The site on this DUF6950 domain-containing protein poses a mixed chemical problem. Methionine, leucine and valine side chains lie among an arginine, an aspartate and the exposed backbone of several loops, so an antibody has to cover nonpolar surface while accommodating the polar groups beside it. All structures and outcomes described here are computed by a structure prediction model rather than measured, and real binding may differ.

Target sequence: MSAVMIRRRDAAQATLDHFSGRPFAWGGSDCARLIAWHLRRLGYKPGLSRGGPYKSALGAHRALARAGFASLDQWLEWMGLAPIPPAAAIVGDIVKGTGDDVFGALGVCLGNGRLLGYSEEAEGAVVMQAIDLAAAWRAEPR

Starting antibody Fv: VH: QVQLQESGPGLVKPSQTLSLTCSFSGFSLSDKYNEVGWIRQPSGKGLEWLAHISGYDLIAYNPSLKSRLTISKDTSKNQVSLKITSVTAADTAVYFCAHGRILNLGEFYWGQGTLVTVSS VL: DIQMTQSTSSLSASVGDRVTITCRASQSVYNALNWYQQKPGKAVKLLIYYASSLQSGVPSRFSGSGSGTDYTLTISSLQQEDFATYFCQQDHQNLWTFGQGTKLEIK

Backbone model:
Amino acid sequence: MSAVMIRRRDAAQATLDHFSGRPFAWGGSDCARLIAWHLRRLGYKPGLSRGGPYKSALGAHRALARAGFASLDQWLEWMGLAPIPPAAAIVGDIVKGTGDDVFGALGVCLGNGRLLGYSEEAEGAVVMQAIDLAAAWRAEPR
Amino acid sequence: QVQLQESGPGLVKPSQTLSLTCSFSGFSLSDKYNEVGWIRQPSGKGLEWLAHISGYDLIAYNPSLKSRLTISKDTSKNQVSLKITSVTAADTAVYFCAHGRILNLGEFYWGQGTLVTVSS
Amino acid sequence: DIQMTQSTSSLSASVGDRVTITCRASQSVYNALNWYQQKPGKAVKLLIYYASSLQSGVPSRFSGSGSGTDYTLTISSLQQEDFATYFCQQDHQNLWTFGQGTKLEIK
Repeated sequence: MSAVMIRRRDAAQATLDHFSGRPFAWGGSDCARLIAWHLRRLGYKPGLSRGGPYKSALGAHRALARAGFASLDQWLEWMGLAPIPPAAAIVGDIVKGTGDDVFGALGVCLGNGRLLGYSEEAEGAVVMQAIDLAAAWRAEPR
Repeated sequence: QVQLQESGPGLVKPSQTLSLTCSFSGFSLSDKYNEVGWIRQPSGKGLEWLAHISGYDLIAYNPSLKSRLTISKDTSKNQVSLKITSVTAADTAVYFCAHGRILNLGEFYWGQGTLVTVSS
Repeated sequence: DIQMTQSTSSLSASVGDRVTITCRASQSVYNALNWYQQKPGKAVKLLIYYASSLQSGVPSRFSGSGSGTDYTLTISSLQQEDFATYFCQQDHQNLWTFGQGTKLEIK
């Protein structure tokens, strides 16, 4: 068992424990903040604070633009996460479903065909089956 | 101490429904991260995963068998059940239940297995 | 679906032998590969997880190696209690896809 895999597992577990059951709130506990929190555990500096506060989907889109990013995909790549095929995602990597909201569809890979993310059907972040993934990014611990 | 025990009918006739129960101790599905799944082994053959269920009620089925499978839990009784409809001789196997956890890196426990024979 | 293949269904060996059992995945599983020991009348036992990590309580004569699609379980000096059937399993996708097993018998 490698030290890198231990770091990946521990970051994913901490993120699951922190966000599980926390209600979704734009600018509070949303998918971008879940991903940022997770990536800080892997040693990244997400840099989203420049976008300022927001309370809605439209506000979130504007905040992302104020932070200098056209998309969450661009933000992830700016931090240095390399795009990978979805099939190559391992524990701790970032995955994207086919959702269509500004901050929706991003989650943390948990392995075993599972991911942690927000669902419209549940209060708070939940473990879900990884169905129809559109993209993924390698989150190498730093 | 984690323990799992399968129970089933032993003999089932073709076209009938096979019902299996996993009774367990040492963990609970009230812990949302716990999982229980079913695996089978035909005589002299490999292991085939069938289904699993978590404390979140997150259910997954083997896609090749999904239309015939139903998994359910009774958290208060520490039981997980599996039904397989329209059985044939190909469903003759030893059936195991097993326990793991989401993000598990070495916790995985099996029952002893129960033989089910499908025969006229 | 990922398929796991153990090309050898039965293997004969003597106490003290070095034994190698192989497992191939139909596509890369990124070290999400486990090894199990099965004995008649006993629960299946996890030996190796994540390709090479030894489970607590498992003797150090057991080791795992490999990457990508090709993985091996090695028993460095076979003991009487090691005669059993050994299975590989991937948990990268669709969780619990297993090889058909390799039965290790007394020569």

Numbering is sequential along each chain and follows no antibody scheme. In the starting design, the heavy-chain loops face the target helix around Leu16 and the strands carrying Arg114 and Val127. The light-chain loops face the target's N-terminus and its loops around Ala88 and Asn112. Each step makes one substitution in the reference, the best design so far, and is judged against it.

Heavy-chain E35L is predicted to weaken binding sharply. In the reference, Glu35 of CDR-H1 forms a salt bridge with target Arg114, whereas the leucine variant cannot be placed on the target with confidence. Leucine has neither a charge nor a hydrogen-bond acceptor, so it probably leaves the arginine poorly compensated at the interface. Glutamate stays.

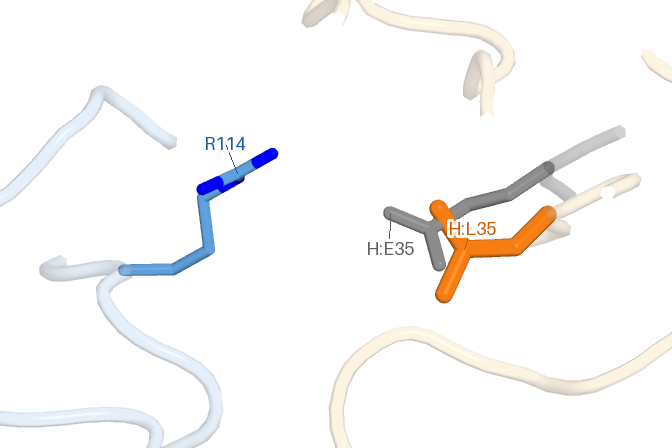
Heavy-chain E35L is shown with the old side chain in gray, the new one in orange and target Arg114 in blue. Throughout, dashed lines are the polar contacts of just the one model drawn; the description keeps to bonds found in a majority of the models.

With light-chain Y30G, predicted affinity falls steeply. Tyr30 in CDR-L1 rests against target Ala88 and Ile90, and with glycine there the model finds no reliable binding mode. Removing the ring takes away the cover for this nonpolar patch, and glycine may also loosen the antibody loop. The reference keeps its tyrosine.

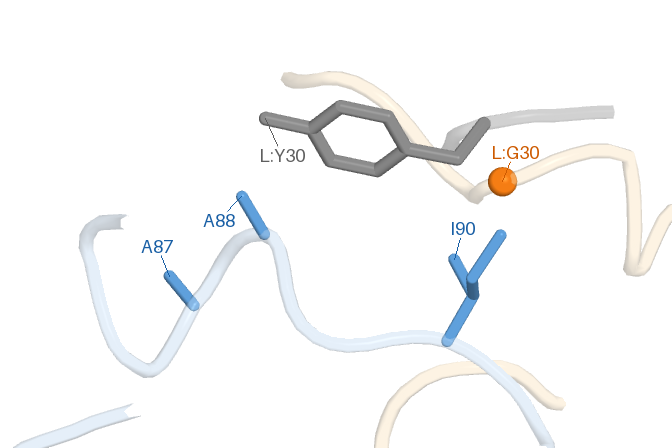
Light-chain Y30G is laid onto the earlier design's pose, beside target Ala87, Ala88 and Ile90.

Light-chain H92R, in CDR-L3, brings a large drop in predicted affinity. His92 hydrogen-bonds to the backbone of target Ala87. Arginine keeps that bond, packs against the same residue and also reaches the backbone of target Ala89. Its neighbours fare less well: light-chain Tyr30 shifts from target Ile90 to Ala87, and light-chain Ser53 and Asp91 lose their bonds to the backbone of target Met1 and Asn112, respectively. The longer, charged side chain seems to gain local contacts by disturbing the wider fit, and it is not kept.

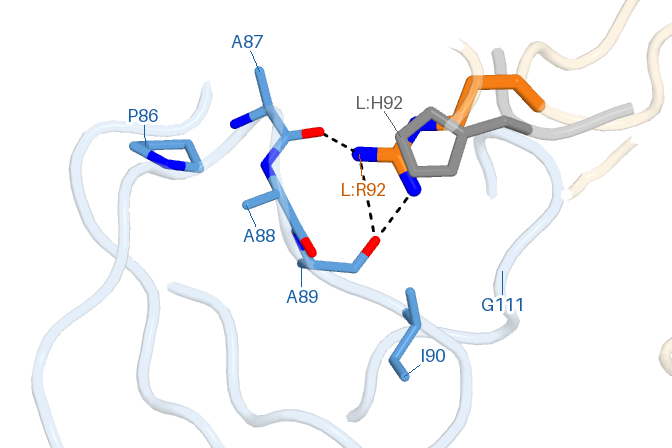
Light-chain H92R appears with target Pro86, Ala87, Ala88, Ala89, Ile90 and Gly111.

Light-chain S53M leaves predicted affinity about the same. Ser53 in CDR-L2 hydrogen-bonds to the backbone of target Met1, while methionine finds no lasting contact. Light-chain Leu95 also loses its packing against target Asn112. The serine's hydrogen bond therefore appears dispensable, perhaps because water can take its place, but methionine offers no advantage and the reference stands.

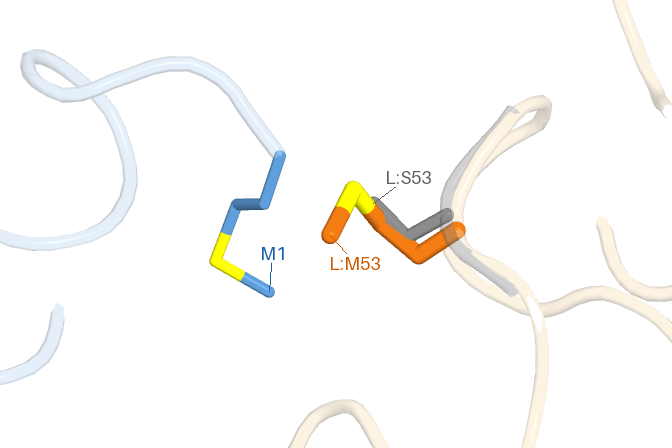
Light-chain S53M is shown near target Met1.

Heavy-chain E35V is predicted to weaken binding greatly. Valine cannot form the glutamate's salt bridge with target Arg114, and no dependable complex emerges. Since nonpolar side chains of different size and branching fare alike here, the missing carboxylate is a likelier cause than the shape of either replacement. Glu35 is retained.

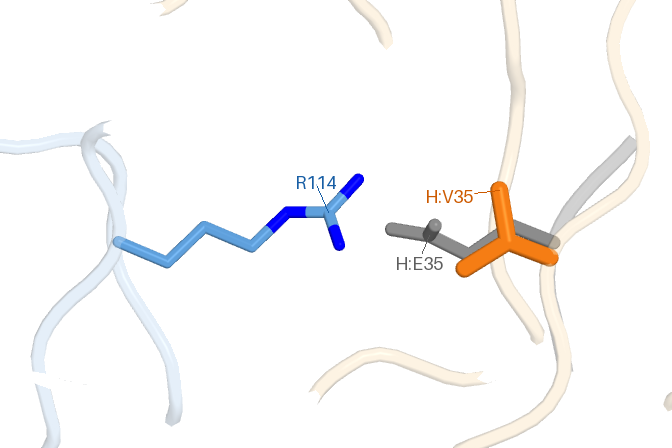
Heavy-chain E35V is drawn with target Arg114.

Predicted affinity falls far below the reference with light-chain S53R. In place of serine's bond to the backbone of target Met1, there is only an uncertain placement of the antibody. Losing that bond is unlikely to be the whole cause, because methionine loses it without penalty. Arginine's positive charge or greater reach may be unwelcome beside the target's N-terminus, although no reliable contacts confirm this. Serine remains.

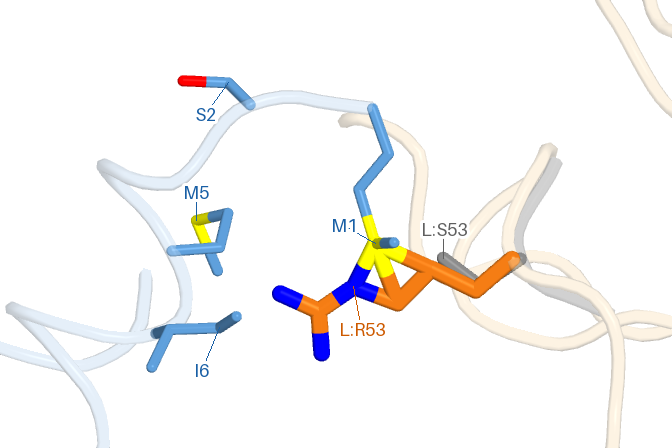
Light-chain S53R is shown with target Met1, Ser2, Met5 and Ile6.

Heavy-chain L105F is predicted to strengthen binding. Leucine at this CDR-H3 position lies against target Met1 and Arg9, whereas phenylalanine contacts target Met1, Met5 and Val91. The broader ring plausibly fills this nonpolar cluster better, and flexible methionine side chains are good partners for an aromatic face. This variant becomes the reference.

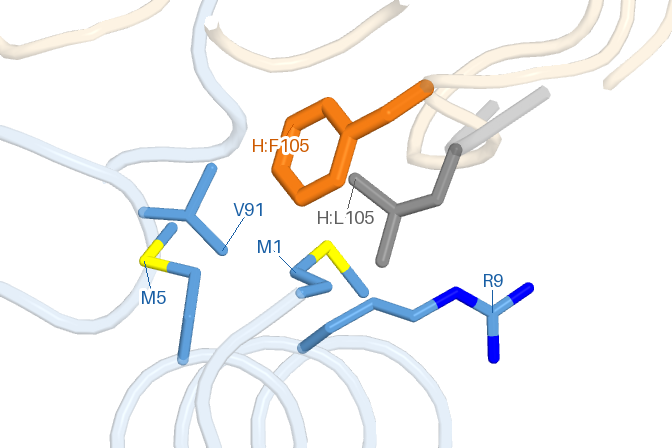
Heavy-chain L105F appears among target Met1, Met5, Arg9 and Val91.

Heavy-chain Y33E makes no appreciable difference to predicted affinity. Tyr33 in CDR-H1 packs against target Leu16 and hydrogen-bonds to Asp17. Glutamate still touches the leucine and bonds to target Gln13 instead, but puts its negative charge near that of the aspartate. Elsewhere, light-chain His92 gains a backbone hydrogen bond with target Gly113, and light-chain Tyr50 loses contact with target Met1. Gains and costs may roughly cancel, and tyrosine stays.

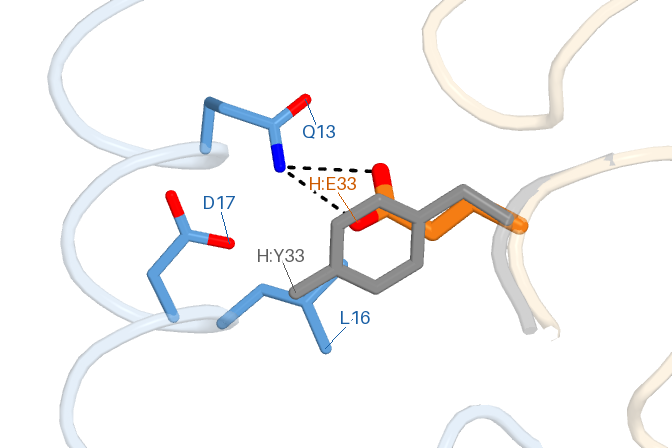
Heavy-chain Y33E is shown beside target Gln13, Leu16 and Asp17.

With light-chain W96Y, predicted affinity holds level. Trp96 in CDR-L3 only grazes target Asn112, while tyrosine packs against it and adds a hydrogen bond. Heavy-chain Ile102 and Phe105 also pick up contacts with target Arg114 and Arg9, respectively. The added contacts do not explain the flat outcome, and the substitution is not carried forward.

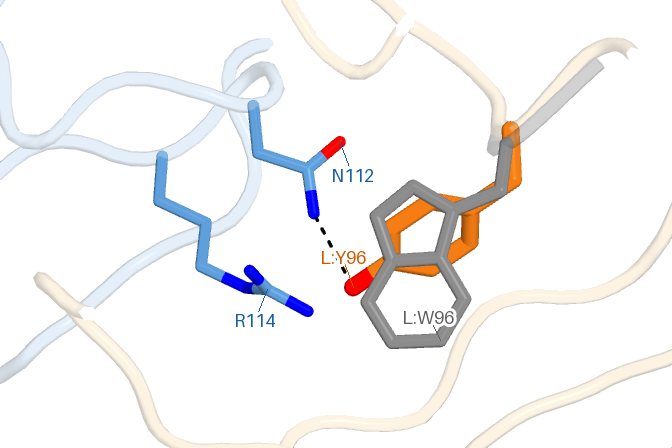
Light-chain W96Y is drawn with target Asn112 and Arg114.

Light-chain H92A is predicted to weaken binding severely. In the current reference, His92 bonds to the backbone of target Ala87 and makes a backbone-to-backbone hydrogen bond with target Asn112. The alanine variant yields no trustworthy arrangement, and a methyl group cannot replace the ring's hydrogen bonding. Taken with the arginine result, this suggests that the position needs a polar group of the histidine's particular size and geometry. His92 is kept.

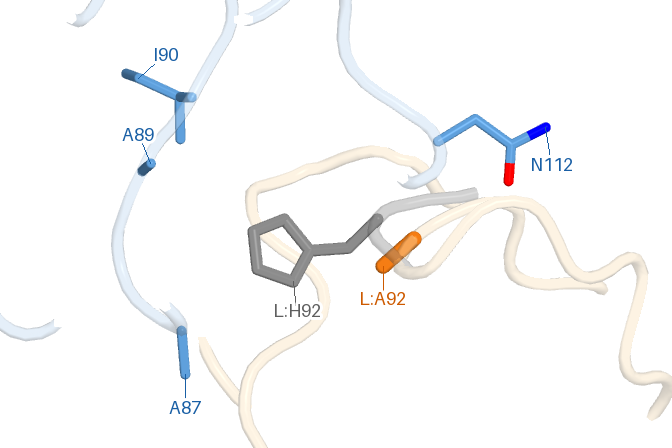
Light-chain H92A is laid onto the earlier design's pose, with target Ala87, Ala89, Ile90 and Asn112.

Next door in CDR-L3, light-chain Q93T raises predicted affinity. Glutamine only brushes target Ala87, Asn112 and Gly113, and threonine touches the latter two just as lightly. The clearer changes lie elsewhere. The backbones of heavy-chain Ile59 and light-chain Asp91 gain hydrogen bonds to target Gln129 and Asn112, respectively, and heavy-chain Phe105 reaches target Arg9, while light-chain Tyr50 leaves target Met1. The short, branched threonine may help indirectly, by shaping the loop and how the antibody sits. It joins Phe105 in the reference.

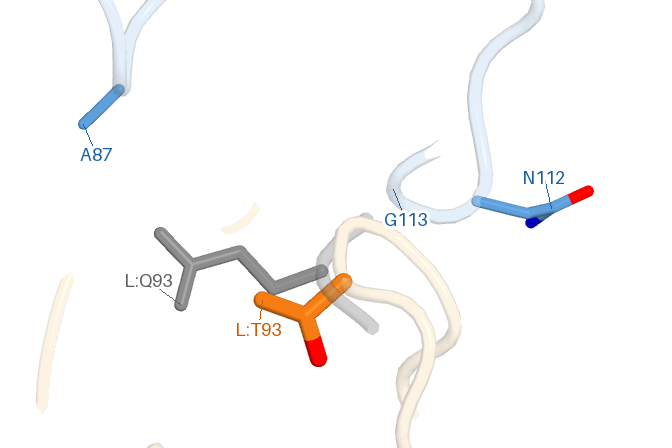
Light-chain Q93T is shown with target Ala87, Asn112 and Gly113.

Predicted affinity is essentially unchanged by heavy-chain Y56V. Tyr56 in CDR-H2 hydrogen-bonds to target Ser20 and lies against Val126 and Val127, whereas valine keeps only a marginal contact with target Val127. The tyrosine's interactions apparently contribute less than their extent suggests. With nothing gained, the reference stays as it is.

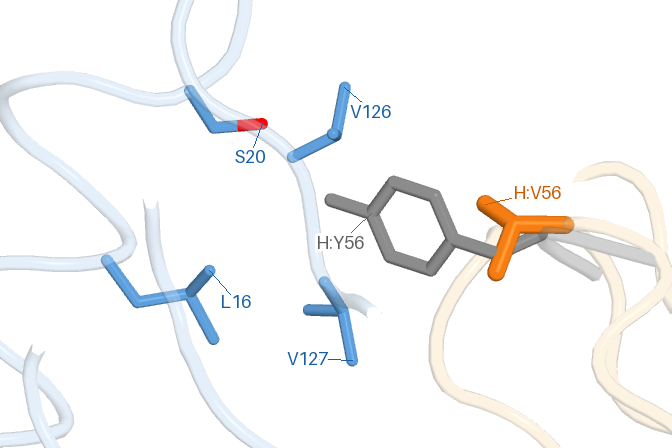
Heavy-chain Y56V appears with target Leu16, Ser20, Val126 and Val127.

With heavy-chain E107L, predicted affinity rises. Neither residue makes a persistent contact with the target from this CDR-H3 position. Heavy-chain Tyr33 gains packing against target Gln13, heavy-chain Tyr56 trades its bond to target Ser20 for contact with Leu16, and heavy-chain Phe105 loses target Arg9. These shifts offer no clear explanation, though replacing a charge with a nonpolar group might alter how the loop settles. Leu107 is carried into the reference.

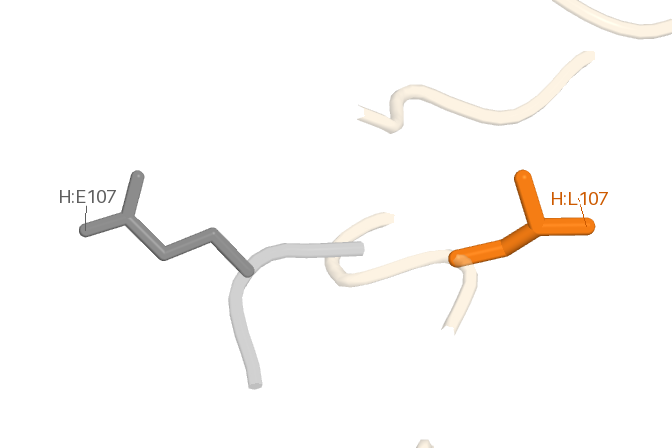
Heavy-chain E107L is shown with the old binder laid onto the new pose and no target residue close enough to draw.

Heavy-chain L58F, in CDR-H2, is predicted to bind about as well as the reference. Leucine lies along target Val127, Met128 and Gln129, and phenylalanine extends that footprint to Arg114. Heavy-chain Tyr33 and light-chain Asp91 gain hydrogen bonds to the target, but heavy-chain Ile59 and light-chain Asn94 lose backbone bonds, and light-chain Tyr49 parts from target Met1. The larger ring seems to redistribute contacts without improving the fit, so leucine stays.

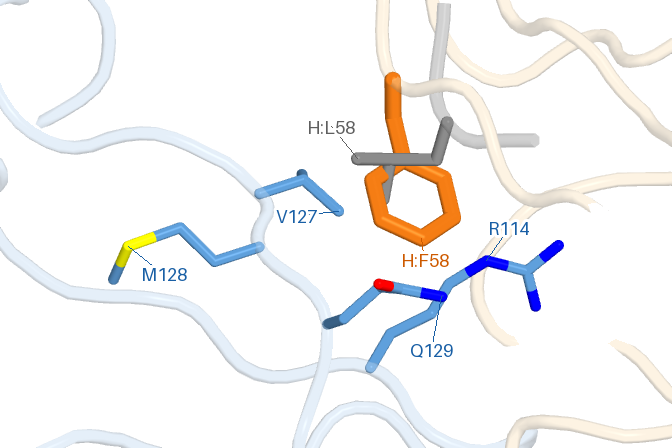
Heavy-chain L58F is drawn beside target Arg114, Val127, Met128 and Gln129.

Heavy-chain N104Q has little effect on predicted affinity. Asn104 in CDR-H3 skims target Arg9 and Asn112, and glutamine skims only the latter. Neighbouring heavy-chain Phe105 moves from target Met1 to Met5 and Asn112, while heavy-chain Tyr33 and Tyr56 lose packing against target Gln13 and Leu16, respectively. The longer amide apparently finds no useful partner, and it is not adopted.

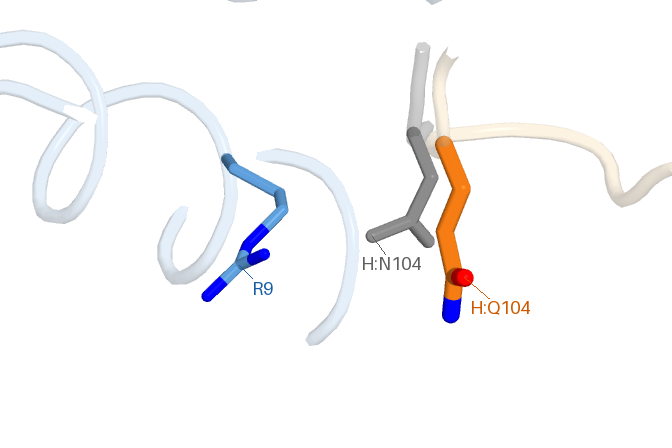
Heavy-chain N104Q is shown near target Arg9.

Heavy-chain I59V leaves predicted affinity where it is. Isoleucine and valine at this CDR-H2 position both hydrogen-bond to target Gln129 through their backbone. Trimming the side chain by a carbon while keeping its branching preserves that bond, which probably accounts for the tolerance. The reference retains isoleucine.

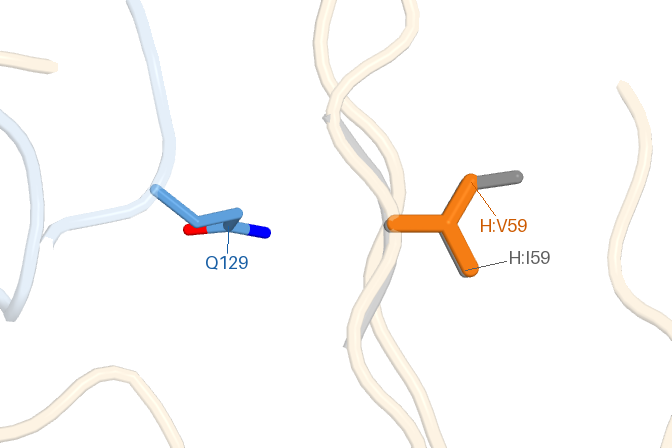
Heavy-chain I59V appears with target Gln129.

The best design of the series combines heavy-chain L105F and E107L with light-chain Q93T. Its predicted affinity is far above that of the start, and its interface is modelled with confidence.

Best design: VH: QVQLQESGPGLVKPSQTLSLTCSFSGFSLSDKYNEVGWIRQPSGKGLEWLAHISGYDLIAYNPSLKSRLTISKDTSKNQVSLKITSVTAADTAVYFCAHGRILNFGLFYWGQGTLVTVSS VL: DIQMTQSTSSLSASVGDRVTITCRASQSVYNALNWYQQKPGKAVKLLIYYASSLQSGVPSRFSGSGSGTDYTLTISSLQQEDFATYFCQQDHTNLWTFGQGTKLEIK

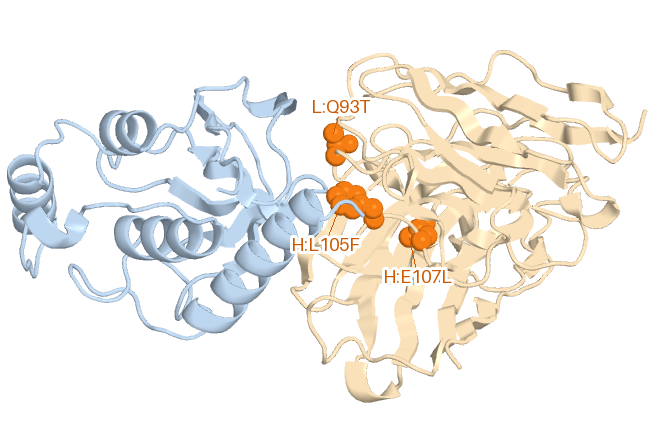
The whole final complex is shown with the target in pale blue, the binder in pale orange and the side chains that differ from the start as orange spheres.

For this target, the predictions favor a binder with three anchors: a carboxylate at heavy-chain 35 to pair with target Arg114, a tyrosine at light-chain 30 to cover target Ala88 and Ile90, and a histidine at light-chain 92 to bond with the backbone of target Ala87. They prefer phenylalanine to leucine at heavy-chain 105, against the nonpolar cluster around target Met1 and Val91. Threonine at light-chain 93 and leucine at heavy-chain 107 are also favored, apparently for indirect reasons.

There is more latitude at heavy-chain 33, 56, 58, 59 and 104 and at light-chain 96, where the one alternative tried at each is predicted to be neutral, as is methionine at light-chain 53. The predictions argue against nonpolar replacements for heavy-chain Glu35, against stripping the side chain from light-chain 30 or 92, and against arginine at light-chain 53 or 92. Extra local contacts are not enough on their own here, and the favored designs keep the salt bridge, the aromatic cover and the hydrogen bonds to the target's loops together.